Binder design against an Oscillospiraceae RNA polymerase sigma factor

A tryptophan was the landmark of this site on an RNA polymerase sigma factor from Oscillospiraceae. Side chains from all three helices of the starting design, a 70-residue minibinder, gathered around it. All structures and binding outcomes described here were computed, and none was measured.

Target sequence: MEDSKIIELYESRDQQAISQSDMKYGGYCYSVGYNILGVREDTEECVNETWLRAWNSIPPQKPRMLSAFFGRITRNIAFDRYRASKAAKRGKGEIAAVLEELDECIPDNDTTESLCDGRHLEGLINEFLGELQERDRNIFLQRYWFAVPIKEISKKYAMNLNTVKASLFRSRNKLKALLEKEGVLL

Starting binder sequence: MSAFEEFMRLISKASKKSERLRRAYERFLRLLAESQRSSSSSSSSSSSSAKLAAAAFRVLIALIKVLRKE

That tryptophan was the target's Trp145. The binder's first helix ran from it toward target Ile95 and Gly91, and the second reached target Glu113 and Glu122. The third lay along a hydrophobic stretch that included target Leu99, Leu102, Ile106, Ile125 and Leu141, ending near Asp103 and Asp108. Each step made one or more substitutions in the parent, the best binder up to that point, and was compared with it.

Step 1. Arg20→Lys left predicted binding about the same. In the binder's second helix, the arginine had rested against target Glu113 and hydrogen-bonded to its backbone, whereas the lysine only grazed it. That hydrogen bond apparently contributed little. The starting design remained the parent.

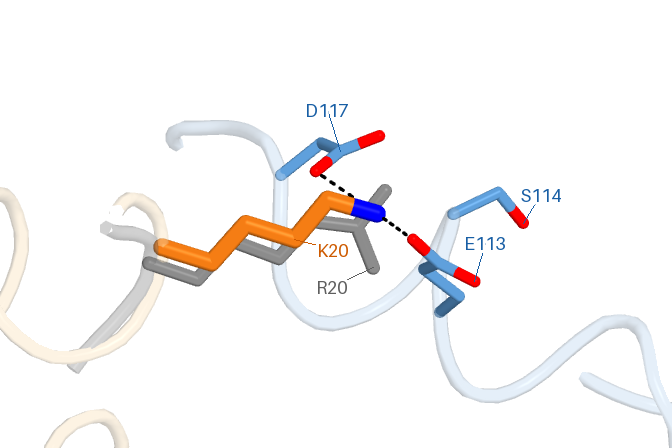
Arg20→Lys near target Glu113, Ser114 and Asp117, with the old side chain in gray, the new one in orange and target residues in blue. These views use one predicted model apiece and draw its polar contacts as dashes; the description keeps to bonds found in a majority of the models.

Step 2. Arg27→Tyr/Phe57→Trp made a far poorer predicted binder, with no reliable pose, and was dropped. Arg27 in the second helix had formed a salt bridge with target Glu122. Phe57 in the third had sat among target Ile125, Phe140, Leu141, Tyr144 and Trp145. Tyrosine gave up the charge and tryptophan may have overfilled the pocket, but the two effects could not be separated.

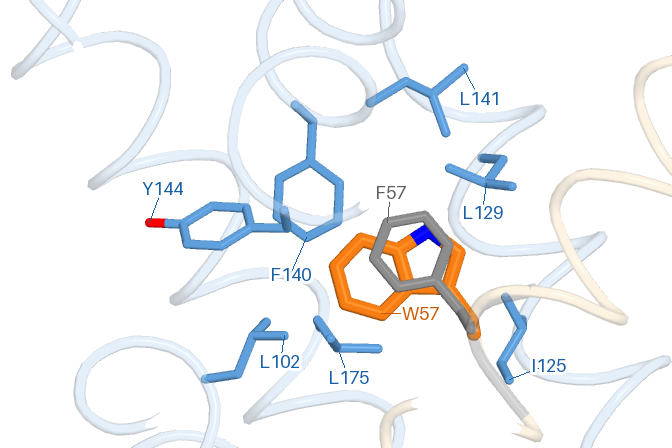
Phe57→Trp, overlaid on the parent's pose, among target Ile125, Phe140, Leu141 and Tyr144.

Step 3. Ala53→Asn produced no clear change in predicted binding. The alanine, in the binder's third helix, had been almost out of reach of target Leu129 and Leu141, and the longer asparagine settled against Leu141. There seemed to be room here, though filling it brought no evident benefit. The parent was kept.

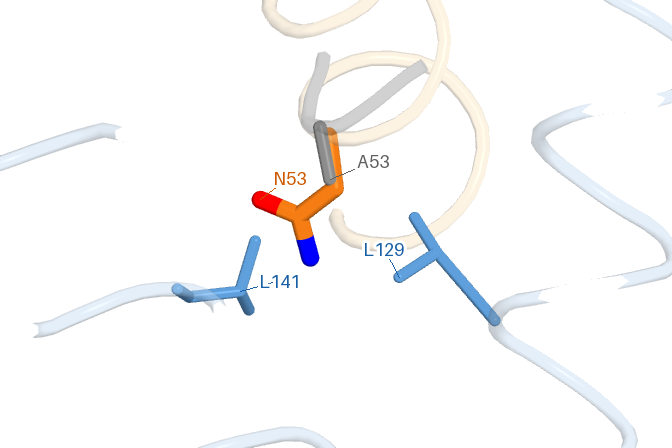
Ala53→Asn beside target Leu129 and Leu141.

Step 4. Ile64→Phe was predicted to bind much more weakly and could not be placed with confidence. The third-helix isoleucine had fitted between target Leu99, Leu102, Asp103 and Ile106. Since phenylalanine is also hydrophobic, size or shape was the likely problem: a broad, rigid ring may not fit where a compact branched chain did. Ile64 stayed.

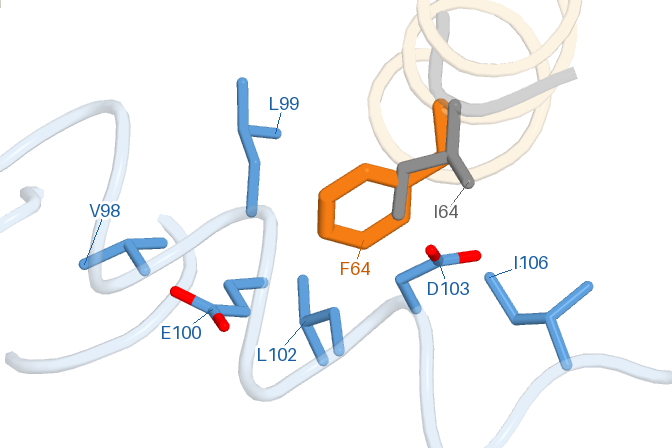
Ile64→Phe, overlaid on the parent's pose, with target Leu99, Leu102, Asp103 and Ile106.

Step 5. Ala3→Arg/Phe28→Gln brought a large predicted loss, and the model found no dependable complex. Ala3 in the first helix had touched target Gly91, and Phe28 in the second had leaned on Trp145. Arginine added bulk and charge, while glutamine removed an aromatic partner of the tryptophan. This step alone could not say which mattered, and neither was kept.

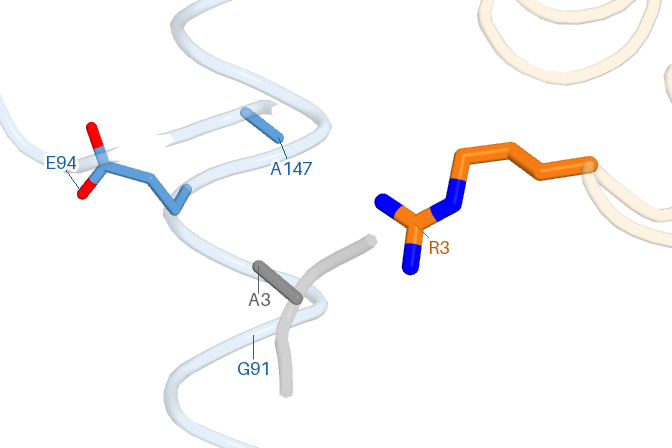
Ala3→Arg, overlaid on the parent's pose, near target Gly91, Glu94 and Ala147.

Step 6. With Ile11→Phe, predicted binding was far weaker and the pose uncertain. Ile11 belonged to the first helix's share of the cluster around target Trp145. An extra ring might have stacked on the tryptophan, but the result suggested too little space among the neighbouring binder side chains. The parent was unchanged.

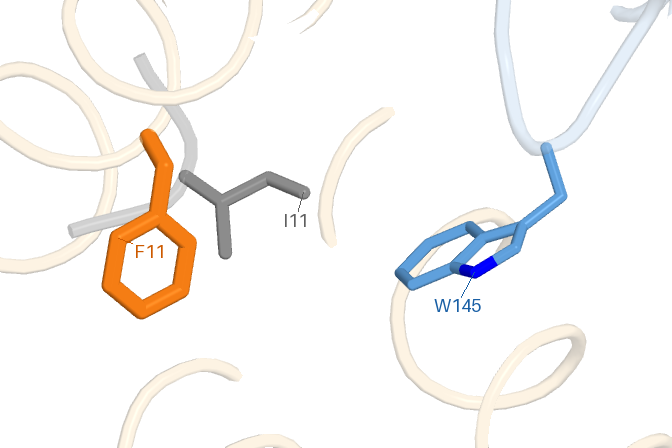
Ile11→Phe, overlaid on the parent's pose, next to target Trp145.

Step 7. Ala56→Asp also gave a much poorer predicted binder, without a trustworthy pose. The alanine's methyl group had met target Trp145 from the third helix. Aspartate would have put a larger, charged group into that nonpolar cluster, where shedding its water was probably costly. It was discarded.

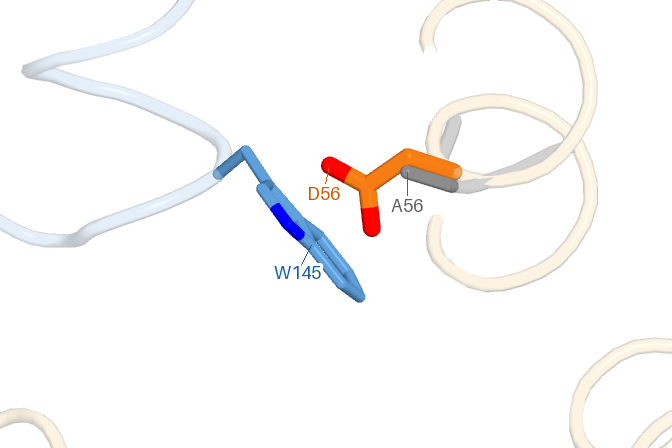
Ala56→Asp, overlaid on the parent's pose, next to target Trp145.

Step 8. Arg68→Asp led to a large predicted loss and left the binding mode unresolved. Near the end of the third helix, the arginine had formed salt bridges with target Asp103 and Asp108 and hydrogen bonds to the backbone of Asp103, Ile106 and Pro107. Aspartate could not reproduce these and would probably have been repelled by the acidic patch. Arg68 was retained.

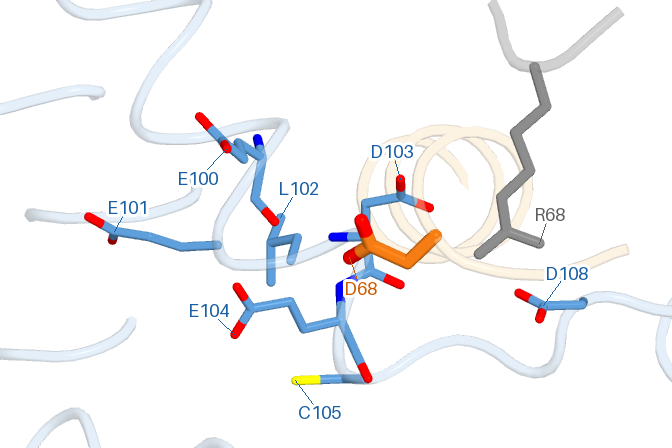
Arg68→Asp, overlaid on the parent's pose, facing target Glu100, Asp103, Glu104 and Asp108.

Step 9. Glu6→Met/Arg58→Val was predicted to bind more tightly and became the parent. In the first helix, Glu6 had touched target Ala88 and Ile95, while the methionine lay against Ala88, Gly91 and Lys92. In the third, Arg58 had contacted target Gly118 and formed a salt bridge with Glu122, while the valine nestled against Leu121 and Glu122. Binder Ile61 and Lys65 also picked up target Leu186. Nonpolar contact may have outweighed the lost salt bridge, although neither substitution could be credited alone.

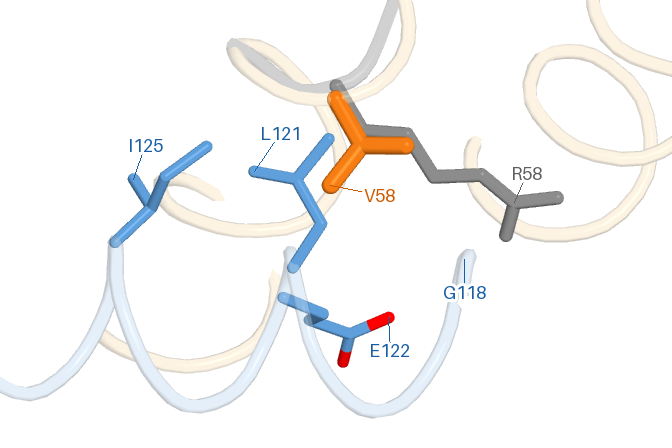
Arg58→Val with target Gly118, Leu121, Glu122 and Ile125.

Step 10. Phe57→Gln/Leu63→Gln made predicted binding much weaker, with no credible placement on the target. Of these third-helix residues, Phe57 had been enclosed by target Ile125, Phe140, Leu141 and Tyr144, whereas Leu63 had only skimmed Leu99. A polar amide in the phenylalanine's pocket was the more obvious suspect, but Leu63 might also have supported the binder's own fold. Both substitutions were dropped.

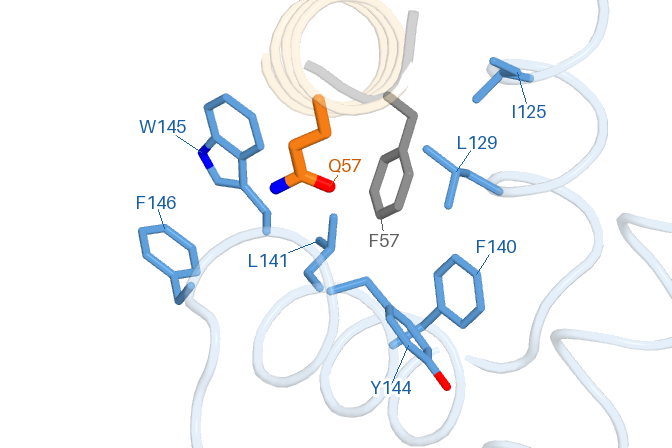
Phe57→Gln, overlaid on the parent's pose, among target Ile125, Phe140, Leu141 and Tyr144.

Step 11. Phe4→His yielded a better predicted binder and was carried forward. Like the phenylalanine, this first-helix histidine lay against target Trp145 and Phe146, but it added a hydrogen bond to the Trp145 backbone. A ring able to do both plausibly explained the gain. Elsewhere, binder Arg20 regained its hydrogen bond to the backbone of target Glu113, Lys65 touched that residue again, and the Leu186 contacts disappeared.

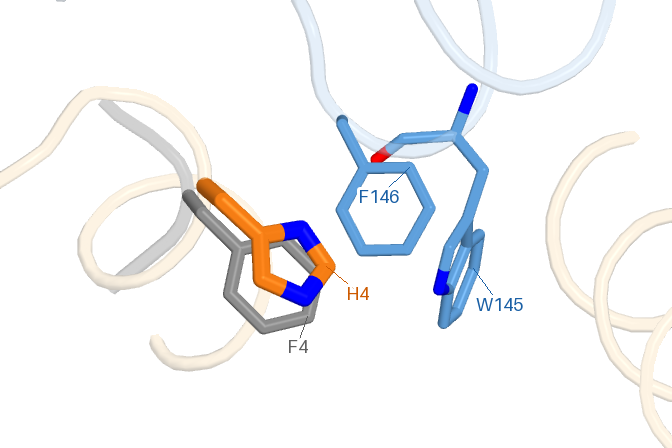
Phe4→His against target Trp145 and Phe146.

Step 12. Arg27→Gly/Phe28→Glu caused a steep predicted loss, and no pose was convincing. These adjacent substitutions removed the salt bridge to target Glu122 and replaced a ring beside Trp145 with a negative charge. Glycine may also have loosened the binder's second helix. Any of these could have contributed, and the parent stood.

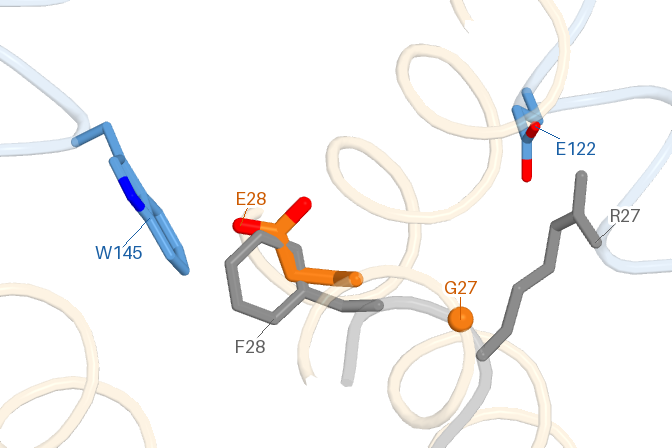
Arg27→Gly/Phe28→Glu, overlaid on the parent's pose, with target Glu122 and Trp145.

Step 13. Ala50→His/Ile61→Phe/Arg68→Leu, all in the third helix, left predicted binding roughly level and was not adopted. Ala50 had only brushed target Asn126, while the histidine hydrogen-bonded to Arg137. Phe61 kept the isoleucine's contacts with target Ile106, Leu121 and Ile125 and added Leu102 and Leu179. Leu68 still touched target Asp103 but lost the arginine's salt bridges and hydrogen bonds, as binder Lys69 took up a salt bridge to Asp103. Contacts with target Gly91 and Glu113 also lapsed. Gains and losses may have cancelled. Arg68 was replaceable in this setting, which suggested that the negative charge had contributed to the loss in step 8.

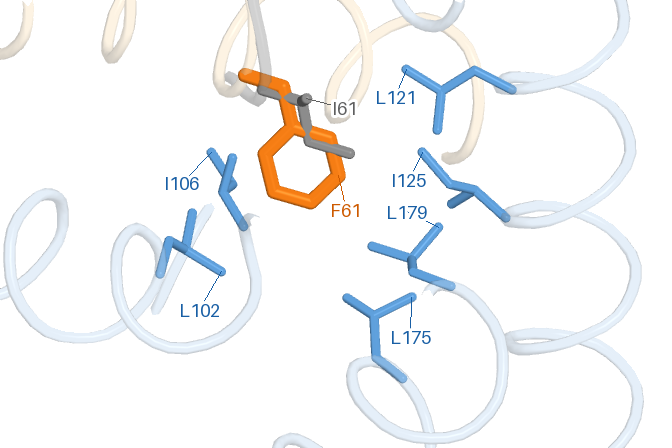
Ile61→Phe among target Leu102, Ile106, Leu121, Ile125 and Leu179.

Step 14. Ala55→Ser made no appreciable difference to predicted binding. Both side chains sat on the third helix at the fringe of the interface, scarcely reaching target Glu122, and the hydroxyl found no hydrogen bond to the target. The parent kept its alanine.

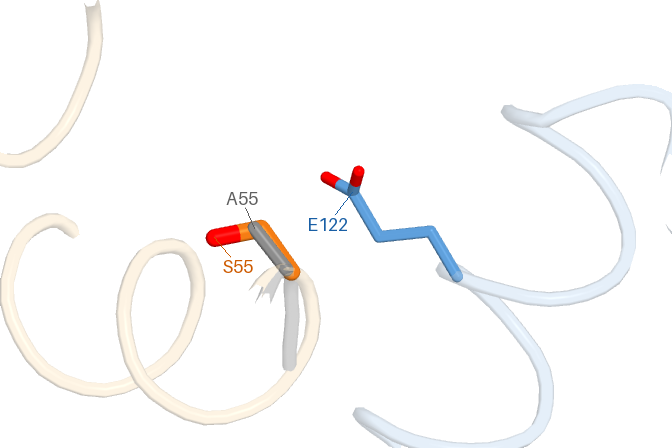
Ala55→Ser near target Glu122.

Step 15. Ala3→Arg, this time alone, was predicted to bind about as well as the parent and was not kept. Besides the alanine's contact with target Gly91, the arginine reached Glu94 and Pro149, hydrogen-bonded to the Ala147 backbone and formed a salt bridge with Glu152. Binder Lys65 lost touch with target Glu113. The richer contacts did not explain the flat result. Tolerance of arginine here pointed to Phe28→Gln as the likelier cause in step 5, although the parent had since changed.

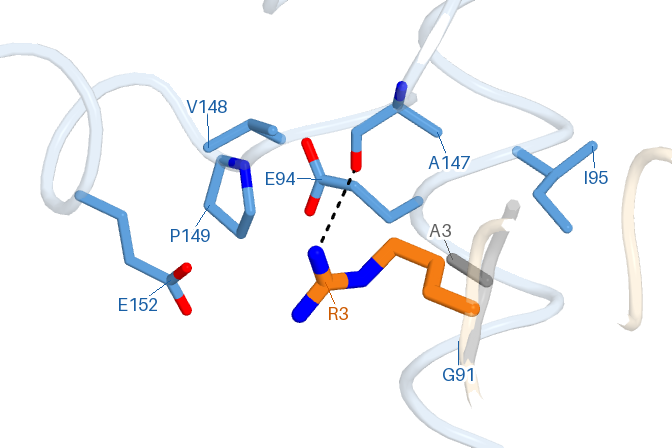
Ala3→Arg with target Gly91, Glu94, Ala147, Pro149 and Glu152.

Step 16. Phe28→Ile/Ala53→Val/Val58→Ile was a far poorer predicted binder and was set aside. Ile28 still met target Trp145, Val53 added Leu129 to the alanine's contact with Leu141, and Ile58 lay against Leu121 and Glu122 as the valine had. Elsewhere, binder Leu67 reached target Leu99, while Ala3, Phe7 and Arg27 lost contact with target Gly91, Val98 and Glu122, respectively. Such modest shifts did not readily account for the size of the loss. Removal of the ring at position 28 was one possible cause.

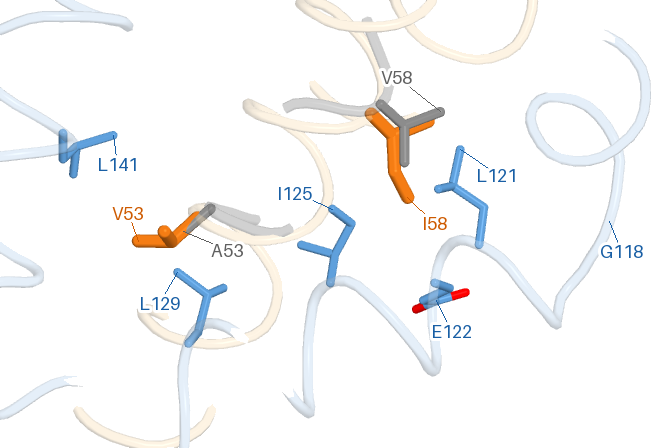
Val58→Ile and Ala53→Val with target Leu121, Glu122, Ile125, Leu129 and Leu141.

Step 17. Ala3→Arg/Met8→Leu/Ala53→Asn gave stronger predicted binding and became the parent. Arg3 again extended beyond target Gly91 to the Ala147 backbone and Glu152, and now also touched Ile95. Leu8 took over the methionine's contact with target Trp145 in the first helix, and Asn53 rested on Leu141 as the alanine had. Binder Leu63 moved against target Leu99, while Phe7 left Val98. Arg3 and Asn53 had each been neutral in earlier parents, so a better fit of leucine against the tryptophan was plausible. Leu8 was never tried alone, however, and the gain may have needed the combination.

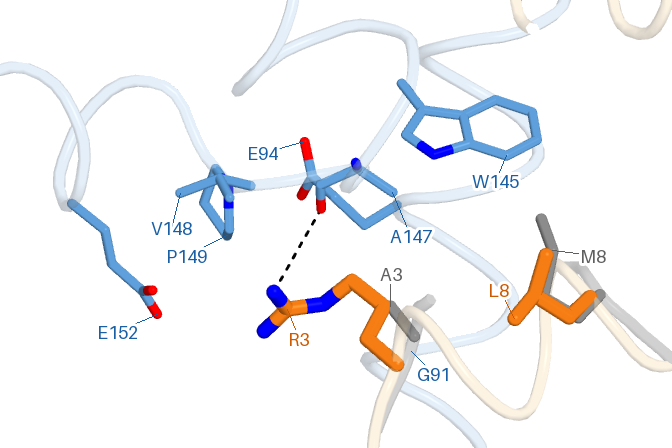
Ala3→Arg and Met8→Leu with target Gly91, Glu94, Trp145, Ala147 and Glu152.

Step 18. With Phe28→Gln/Val58→Arg/Leu63→Tyr, predicted binding was far weaker and the complex could not be modelled reliably. In the parent, Phe28 had contacted target Trp145, Val58 had met Leu121 and Glu122, and Leu63 had touched Leu99. Arginine at 58 had been compatible with the starting pose, so the polar glutamine or the bulky tyrosine seemed the likelier cause. None was carried forward.

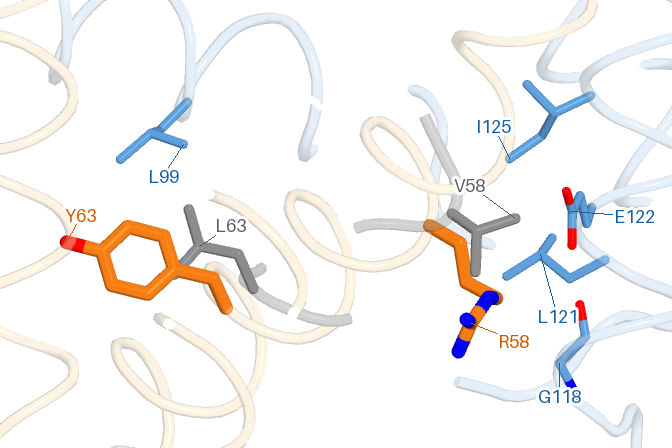
Val58→Arg and Leu63→Tyr, overlaid on the parent's pose, with target Leu99, Leu121 and Glu122.

The best design was the one from step 17, carrying Ala3→Arg/Phe4→His/Glu6→Met/Met8→Leu/Ala53→Asn/Arg58→Val. It was a far better predicted binder than the starting design, and its interface was modelled with confidence.

Final binder sequence: MSRHEMFLRLISKASKKSERLRRAYERFLRLLAESQRSSSSSSSSSSSSAKLNAAAFVVLIALIKVLRKE

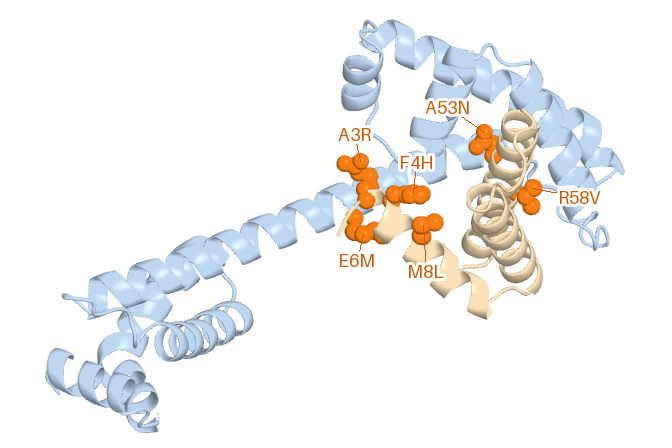
The final complex, with the target in pale blue, the binder in pale orange and side chains that differ from the start as orange spheres.

Overall, the predictions favored a closely fitted, largely nonpolar cluster around target Trp145, built from binder Phe7, Leu8, Ile11, Phe28, Ala56, Val59 and Leu60. At its edge they preferred His4, whose ring also hydrogen-bonded to the target backbone. Along the third helix, the favored design had Phe57 in the pocket by target Phe140 and Tyr144, a hydrophobic residue at 61 near target Leu121 and Ile125, and Ile64 between target Leu99 and Ile106. Met6 and Val58 were favored as a pair. Around the rim, binder Arg3, Arg27 and Arg68 paired with target Glu152, Glu122 and Asp103/Asp108, though extra polar contacts did not guarantee a predicted gain. Binder positions 20, 53 and 55 tolerated modest changes.

The clearest things to avoid, according to the predictions, were phenylalanine at binder positions 11 and 64 and aspartate at 56 and 68. Every variant that replaced Phe28, Phe57, Arg27 or Leu63 also brought a large predicted loss, but always alongside other substitutions, so the case for keeping each of those was less direct.